# Nanobody substitutions at the interface with immunity protein Imm1

The target is immunity protein Imm1 from Pseudomonadota.

Target sequence: MPHVIQMTLDDRLLDISAPGPWARALDLMQSTSRFELWVSVPDGPSMCMLRNGESAWLMYLREPGDSGFRSVGDTHRPGVEVFTLGNGQVDEYPRAWCIDLAQCLQALVDFRDRNGARPESITWCES

Starting nanobody, numbered sequentially along the chain: DVQLVESGGGLVQPGGSLRLSCAASESISSFPFVAWYRQGPGEQRELVAVIDVFGYAKYADSVKGRFTISRDNAKNMVYLLMSNLRPEDTAVYYCNRQHFGPWGQGTQVTVSS

Backbone model:
């Protein structure tokens, strides 16, 4: 069966079914300064990107119910960064988890291109 | 402020059935996962069932075949239909948008003759 990946930005389902819509979805992600983004494989892996301005971090799940993996950034960075989730909830996460937006973009592309495989360009820590 | 509220628990005899409800104050269509957990006396909270945005569900081995999770995005509800209940299913049951957000008060299920 063909693999169908779904992408949401907060409460908005984005069309990623063809190259044009995919490019526009990535453009929207890059131009939106604050969000909770998910890419999900049915009954399979998913990946979350939380963004607040220039700060972002990734979470990868192997399947529904997985405890998951989180991105590893600069482990020497102290403190927390504030993120607003798609439903308006405000959470704090370590700055040490945050990585470059370019890394996040590449991870999203890799996730889609490799049918939900965990992006190898990211350093991960099991949650 | 978004909240998931559990209800539908109660006292039931072994072999009985209950349906738990998880009500959201806002749309759940953006939740990629909603899960039910349970915590028995003196135990750690354990995952019972999870449903993804596509409607695919996974279950803990101990409840597979007896419990069914479902979601109704239009009503902002997630359900856990529990059948053939056993004393070891006695626990406080919680729903959560997995990985994020606070835990609710839960709903008590007690299976006793």
């Amino acid at each position: 069966m063909p693999h169908v990946i779904q992408m949401t930005l907060d409460d908005r389902l984005l069309d990623i079914s063809a190259p044009g819509p995919w490019a526009r979805a990535l453009d929207l992600m890059q131009s939106t300064s604050r969000f909770e983004l998910w890419v999900s494989v049915p009954d399979g892996p998913s990946m979350c990107m939380l963004r607040n301005g220039e700060s972002a971090w990734l979470m990868y799940l192997r399947e529904p119910g997985d405890s998951g993996f989180r991105s590893v950034g600069d482990t020497h960075r102290p403190g927390v960064e504030v993120f607003t989730l798609g439903n308006g909830q405000v959470d704090e996460y370590p700055r040490a988890w945050c990585i470059d937006l370019a890394q996040c973009l590449q991870a999203l592309v890799d996730f889609r291109d490799r049918n939900g495989a965990r992006p190898e360009s990211i350093t991960w820590c099991e949650s | 402020d978004v909240q998931l509220v559990e209800s539908g628990g109660g006292l039931v005899q072994p072999g009985g059935s209950l349906r738990l409800s998880c009500a959201a104050s806002e749309s759940i269509s953006s939740f990629p996962f909603v899960a039910w957990y349970r915590q028995g006396p003196g135990e750690q909270r354990e995952l019972v069932a999870v449903i993804d945005v596509f409607g695919y569900a996974k279950y803990a081995d101990s409840v597979k075949g007896r419990f069914t999770i479902s979601r109704d995005n239009a009503k902002n509800m997630v359900y856990l239909l529990m059948s053939n209940l056993r004393p070891e299913d006695t626990a406080v049951y919680y729903c959560n948008r997995q990985h994020f957000g606070p835990w609710g008060q839960g709903t008590q299920v007690t299976v006793s003759s």

All structures and binding effects described here are computed estimates that only experiments could confirm.

## Charged and aromatic contacts across the CDRs

The first mutant combines Tyr56 to Trp in the binder's CDR2 with Arg97 to Lys in CDR3. Tyr56 rests against target Pro42 and Asp43, and Arg97 forms a salt bridge with target Glu36. Predicted affinity is much lower, so the starting design remains the baseline. Both new residues keep the same partners, which leaves the drop unexplained by the contacts.

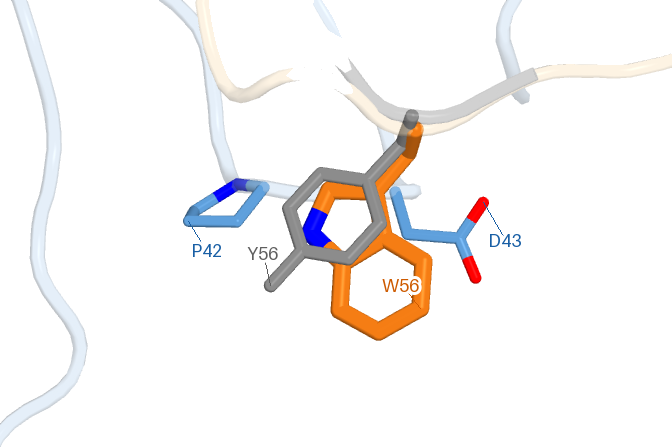
Tyr56 to Trp beside target Pro42 and Asp43, with the old side chain in gray, the new one in orange and target residues in blue. Dashes in these pictures mark polar contacts in a single prediction; a bond that most other predictions lack is treated as absent in the text.

The next mutant pairs Phe33 to Tyr in CDR1 with Phe100 to Asp in CDR3. Phe33 touches target Trp38, Ser46, Leu61 and Pro64, while Phe100 lies among target Trp38, Cys48, Leu50, Met59, Leu85 and Tyr93. The pair is expected to hurt badly, and no reliable binding mode emerges. Burying a carboxylate in the hydrophobic pocket around Phe100 is the likelier cause, although a contribution from Tyr33 cannot be excluded.

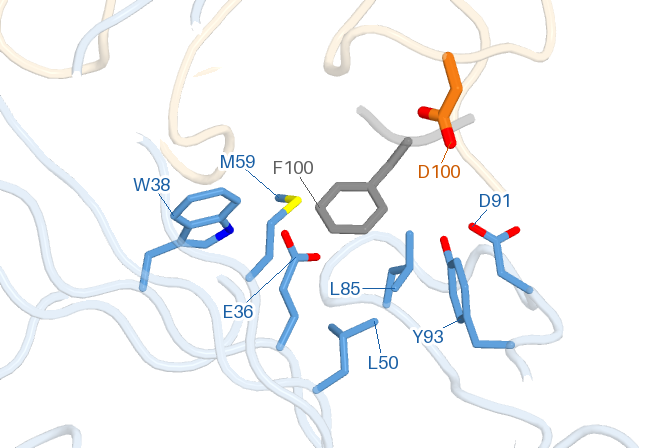
Phe100 to Asp, overlaid on the baseline pose, among target Trp38, Leu50, Met59, Leu85 and Tyr93.

Phe33 to Glu replaces the same CDR1 ring and comes with Pro102 to Asn, at a CDR3 position that only grazes target Gln89. Predicted affinity is higher, and both substitutions enter the baseline. Glu33 keeps target Pro64 and hydrogen-bonds to the backbone of target Gly65, while Asn102 remains peripheral. Binder Gln98 and His99 lose their hydrogen bonds to the backbone of that target loop. Position 33 apparently does not need a ring, but the gain cannot be assigned to either substitution alone.

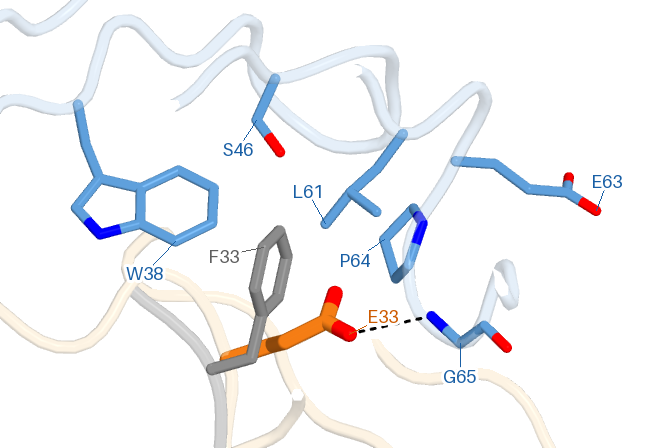
Phe33 to Glu near target Trp38, Leu61, Pro64 and Gly65.

Pro32 to Met alters a CDR1 residue that sits against target Trp38, and Arg97 to Val replaces the partner of target Glu36. Together they are expected to hurt severely, and the baseline stands. The complex cannot be modelled with confidence. Valine can neither reach nor neutralize Glu36, which offers a plausible reason, though Met32 may also matter.

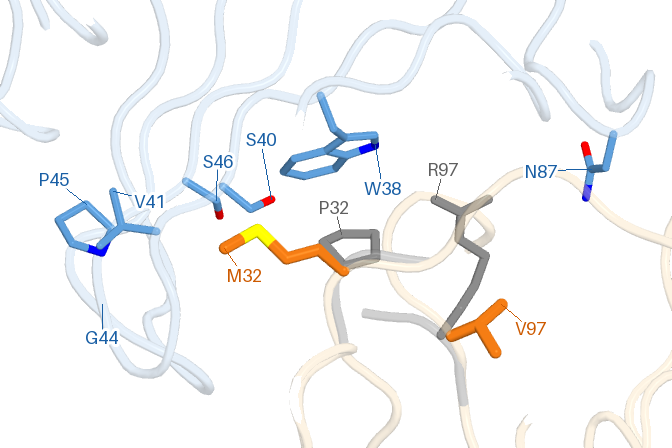
Pro32 to Met and Arg97 to Val, overlaid on the baseline pose, with target Trp38, Ser40, Ser46 and Asn87.

Another mutant carries Pro32 to Ile, again beside target Trp38, and Tyr56 to Met, where the ring covers target Pro42 and Asp43. Its predicted affinity falls far below the baseline. Ile32 still touches Trp38, but Met56 retains only Asp43, and binder Asp52 loses its hydrogen bond to the Asp43 backbone. Poorer coverage of this target loop may account for part of the loss.

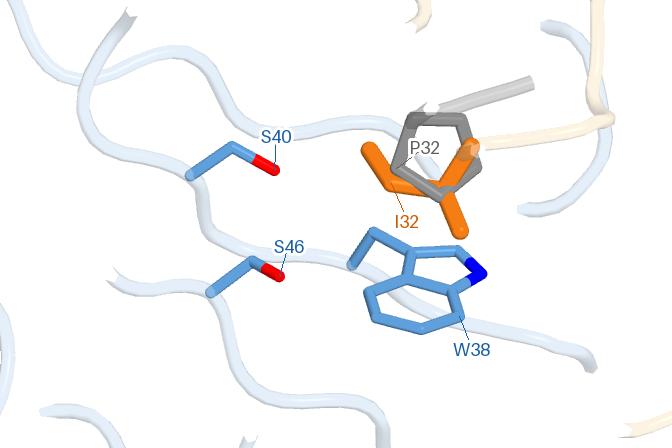
Pro32 to Ile beside target Trp38, Ser40 and Ser46.

Pro32 to Val, at the same Trp38 contact, is tested with Lys58 to Arg in CDR2. Lys58 forms a salt bridge with target Asp43 and lies along target Glu63 and Pro64. The combination is expected to hurt and is set aside. Val32 keeps Trp38, and Arg58 adds a salt bridge to Glu63 and a hydrogen bond to the Asp43 backbone. These additions do not explain the outcome, and they show that a richer polar network need not mean better predicted binding.

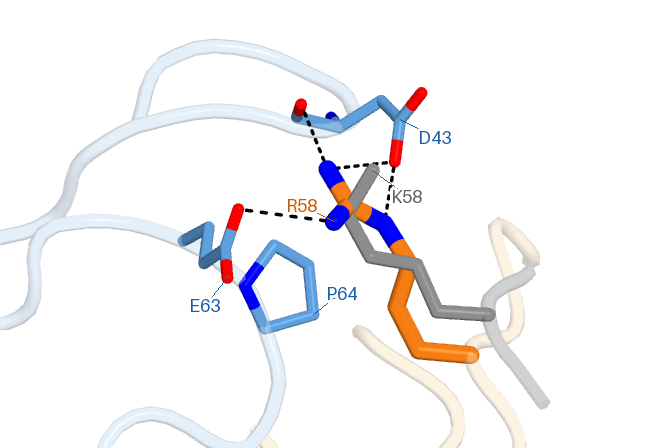
Lys58 to Arg with target Asp43, Glu63 and Pro64.

His99 to Leu changes a single CDR3 residue, which lies against target Met59, Leu61 and Ser67. Predicted affinity drops sharply, so histidine stays. Leucine keeps the hydrophobic partners but loses Ser67, and neighbouring binder Phe100 loses a backbone hydrogen bond with target Gln89. The site borders both nonpolar side chains and a polar loop, which probably suits a flat, polar ring better than a purely aliphatic group.

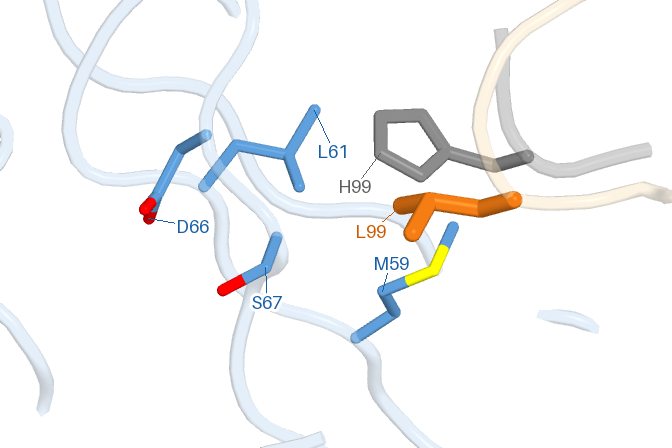
His99 to Leu near target Met59, Leu61, Asp66 and Ser67.

In CDR2, Val53 to Ile is combined with Phe54 to Leu. Val53 hardly reaches target Gln6, whereas Phe54 spreads across target Gln6, Ser40, Val41 and Pro42. The mutant is expected to hurt considerably and is not kept. Ile53 only brushes target Thr8, and Leu54 retains Gln6 and Pro42 but leaves Ser40 and Val41. A smaller footprint at position 54 is a reasonable suspect, although the pairing prevents a firm assignment.

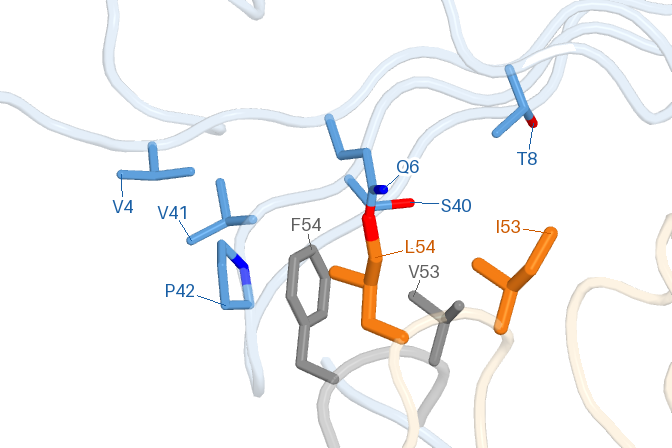
Phe54 to Leu and Val53 to Ile with target Gln6, Thr8, Ser40, Val41 and Pro42.

## CDR1 and the surface around target Trp38

Pro32 to Phe, made alone, replaces the proline that touches target Trp38. This substitution is expected to help, and it joins the baseline. Phe32 keeps Trp38 and extends to target Ser40 and Ser46. Nearby, binder Ser30 and Phe31 gain contacts with the target's Gly86–Asn87 loop, while binder Asp52 loses its hydrogen bond to target Asp43. The broad ring probably covers this strand surface more fully than proline or the aliphatic residues tried earlier.

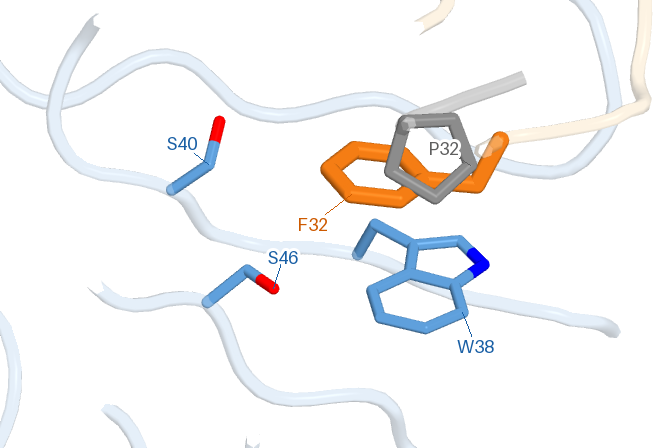
Pro32 to Phe against target Trp38, Ser40 and Ser46.

Ser29 to Asn and Glu33 to Leu both lie in CDR1. Ser29 makes only glancing contact with target Asp11, while Glu33 touches target Pro64 and hydrogen-bonds to the backbone of target Gly65. Predicted affinity rises, and the pair is carried forward. Asn29 stays marginal. Leu33 keeps Pro64 without the hydrogen bond, and binder Gln98 and His99 regain their bonds to the backbone of target Gly65 and Asp66. Leucine may leave that loop free to pair with CDR3, though its effect is not isolated.

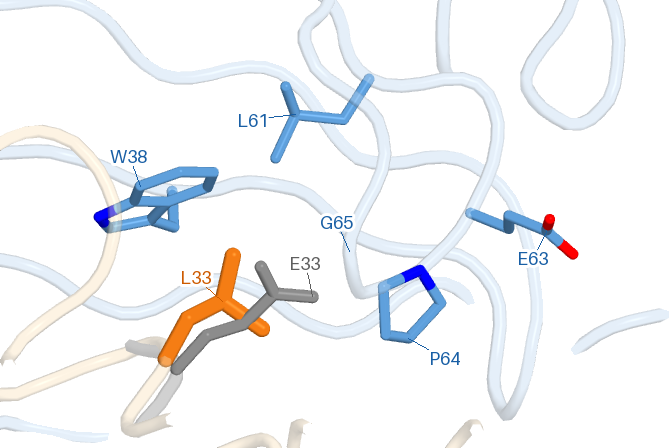
Glu33 to Leu near target Trp38, Leu61, Pro64 and Gly65.

Glu26 to Trp enlarges a CDR1 residue that scarcely meets target Asn87, and Leu33 to Ile moves the branch point of the side chain on target Pro64. The result is a much lower predicted affinity, and neither is adopted. The binder shifts on the target: Trp26 now presses against Asn87, binder Ser30 loses its hydrogen bond there, and Ile33 only skims target Leu61 and Pro64. Either the added bulk or the altered branching could displace CDR1.

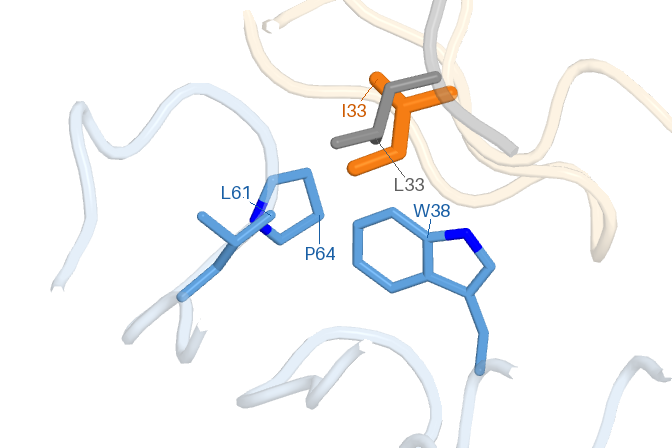
Leu33 to Ile with target Trp38, Leu61 and Pro64.

Leu33 to Tyr, also at the Pro64 contact, accompanies His99 to Gly. His99 touches target Met59, Leu61 and Ser67 and hydrogen-bonds to the backbone of target Asp66. Predicted affinity is lower, leaving the baseline unchanged. Tyr33 reaches target Trp38, Ser46, Leu61 and Pro64 and hydrogen-bonds to Ser46, but Gly99 makes almost no contact and binder Phe32 loses Ser46. Removal of the histidine may outweigh anything tyrosine adds, in keeping with the sensitivity of position 99 to leucine.

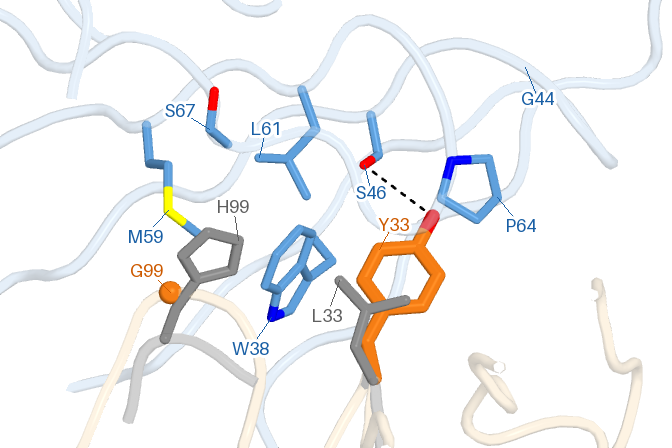
Leu33 to Tyr and His99 to Gly with target Trp38, Ser46, Met59, Leu61, Pro64 and Ser67.

## Strand contacts and the surrounding loops

Phe54 to Val shortens a CDR2 side chain that, in the current baseline, lies on target Gln6 and Leu13. It is expected to hurt, and phenylalanine is retained. Val54 keeps only Gln6. As with leucine earlier, a smaller aliphatic group seems to cover this surface less well than a ring.

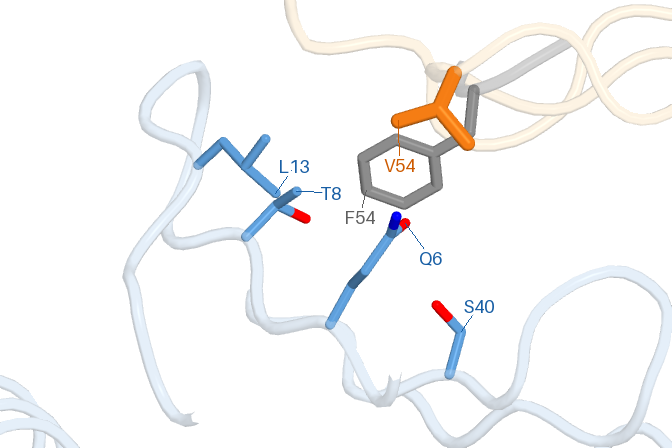
Phe54 to Val near target Gln6, Thr8, Leu13 and Ser40.

Phe32 to Asp puts a charge in place of the ring on target Trp38, Ser40 and Ser46. Predicted affinity is far lower, so the baseline holds. The binder moves to a different position, where Asp32 merely grazes target Tyr93, binder Ser30 leaves the target's Gly86–Asn87 loop, and binder Phe54 leaves target Leu13. A short carboxylate is a poor partner for the tryptophan, and the shift suggests that Phe32 helps hold the current orientation.

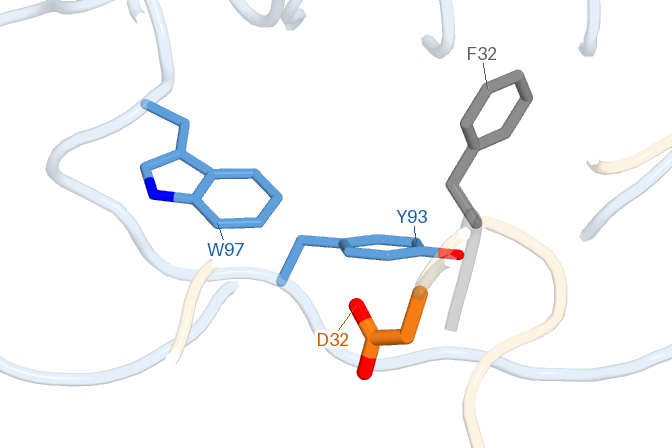
Phe32 to Asp, with the baseline binder overlaid on the new pose, near target Tyr93 and Trp97.

Tyr56 to Pro replaces the ring on target Pro42 and Asp43, and is paired with Arg97 to Leu. Arg97 now touches target Leu85 and hydrogen-bonds to target Asn87 as well as forming its salt bridge with Glu36. These substitutions are expected to hurt greatly and are discarded. No dependable structure of the complex results. Leucine cannot make the polar interactions of arginine, and proline may distort CDR2, so either could be responsible.

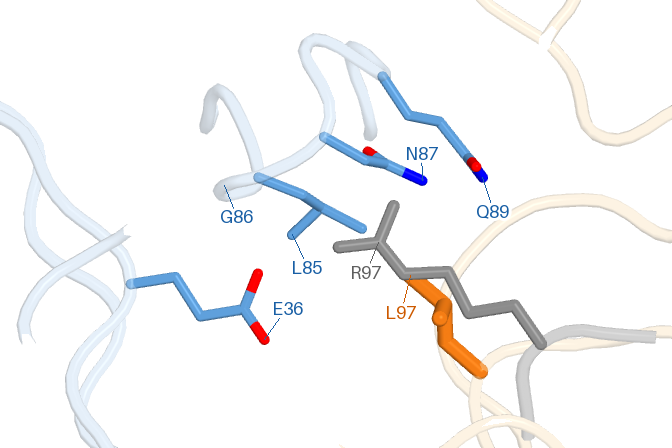
Arg97 to Leu with target Glu36, Leu85, Gly86, Asn87 and Gln89.

Ser30 to Ala is combined with Phe54 to His. Ser30 touches target Asp11 and Gly86 and hydrogen-bonds to the backbone of target Asn87, while Phe54 lies on target Gln6 and Leu13. Predicted affinity is essentially unchanged, and the baseline is kept. Ala30 stays against the same target residues without the hydrogen bond, and His54 keeps Gln6 but not Leu13. Unless the effects cancel, the serine hydroxyl is dispensable, and ring shape may matter more at position 54 than the Leu13 contact.

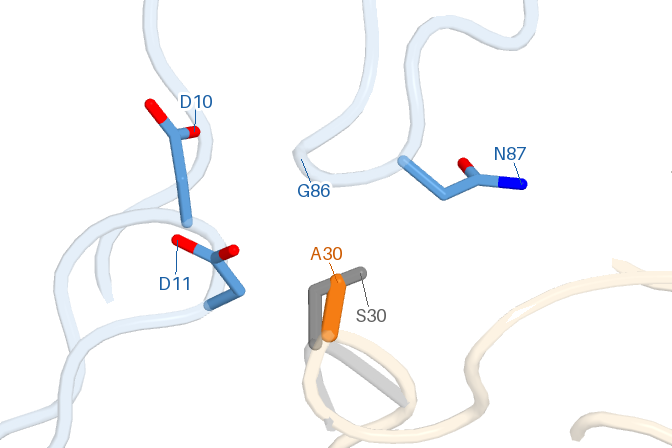
Ser30 to Ala near target Asp10, Asp11, Gly86 and Asn87.

Lys58 to Tyr replaces the salt-bridge partner of target Asp43, and His99 to Arg replaces the ring beside target Met59, Leu61, Asp66 and Ser67. This mutant has a much lower predicted affinity and is dropped. Tyr58 rests on target Pro64 and Gly65 with no salt bridge. Arg99 keeps Met59 and hydrogen-bonds to the Ser67 backbone, but loses Leu61 and Asp66. Both the missing charge pair and a poorer fit at position 99 could contribute.

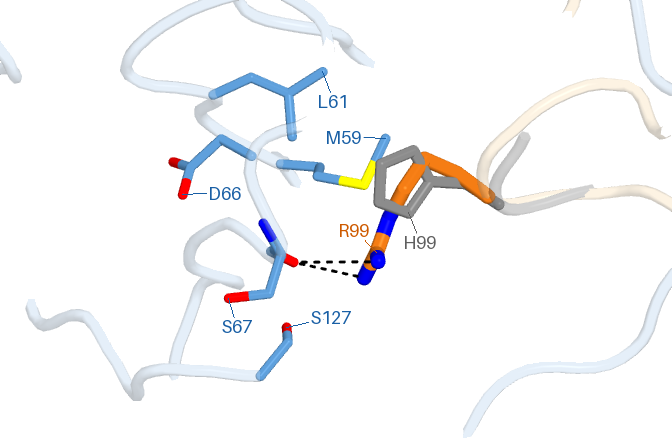
His99 to Arg with target Met59, Leu61, Asp66 and Ser67.

Asn29 to Thr alters a CDR1 residue that only brushes target Asp11. It is expected to make little difference, and asparagine remains. Thr29 is just as peripheral. This tolerance hints that Leu33 supplied more of the earlier paired gain than Asn29, although serine is not retested.

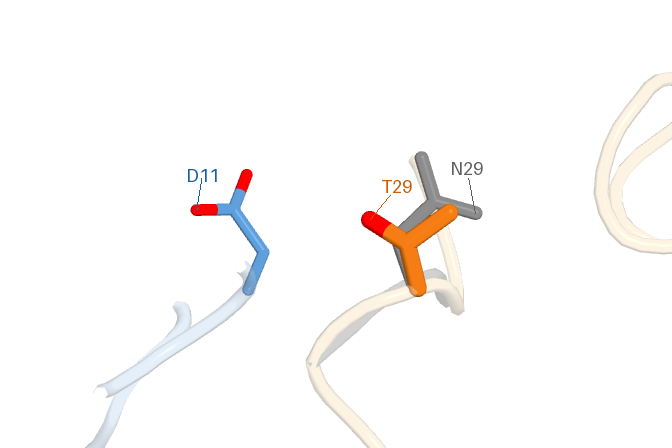
Asn29 to Thr beside target Asp11.

## The resulting design

The best design differs from the start by Ser29 to Asn, Pro32 to Phe, Phe33 to Leu and Pro102 to Asn. Its predicted affinity is much higher than that of the starting nanobody, and its interface is modelled with confidence.

Final sequence: DVQLVESGGGLVQPGGSLRLSCAASESINSFFLVAWYRQGPGEQRELVAVIDVFGYAKYADSVKGRFTISRDNAKNMVYLLMSNLRPEDTAVYYCNRQHFGNWGQGTQVTVSS

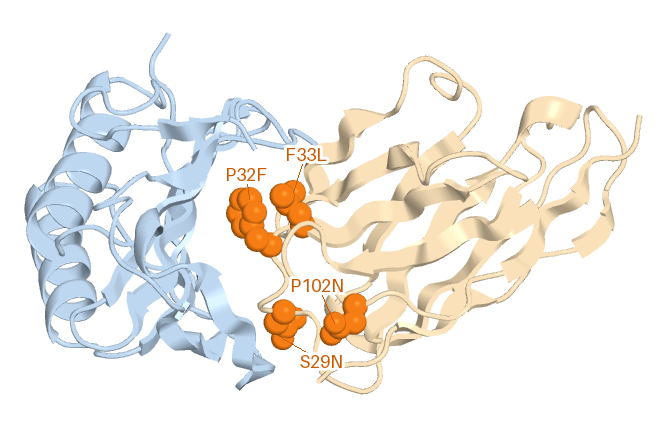
The whole final complex, with the target in pale blue, the binder in pale orange and side chains that differ from the start as orange spheres.

## What the predictions favor against Imm1

The predictions favor an interface carried by binder positions 32, 54, 97, 99 and 100. The clearest evidence, from single substitutions, supports phenylalanine at 32 over target Trp38, Ser40 and Ser46, and histidine at 99 between target Met59, Leu61 and the Asp66–Ser67 loop. Position 54 appears to need a ring against target Gln6, with phenylalanine retained and histidine apparently tolerated.

Paired substitutions give less direct support for a large hydrophobic residue at 100, in the pocket lined by target Cys48, Leu50, Met59, Leu85 and Tyr93. The same caution applies to arginine at 97 opposite target Glu36, lysine at 58 opposite target Asp43, tyrosine at 56 on target Pro42, and leucine at 33 on target Pro64. Small, uncharged alternatives seem acceptable at positions 29 and 30.

The predictions disfavor acidic residues at 32 and 100, aliphatic residues at 54, 97 and 99, and possibly bulk at 26. Even conservative exchanges, such as arginine to lysine at 97 or leucine to isoleucine at 33, appear in mutants with much lower predicted affinity, so side-chain shape deserves as much attention as charge and hydrophobicity.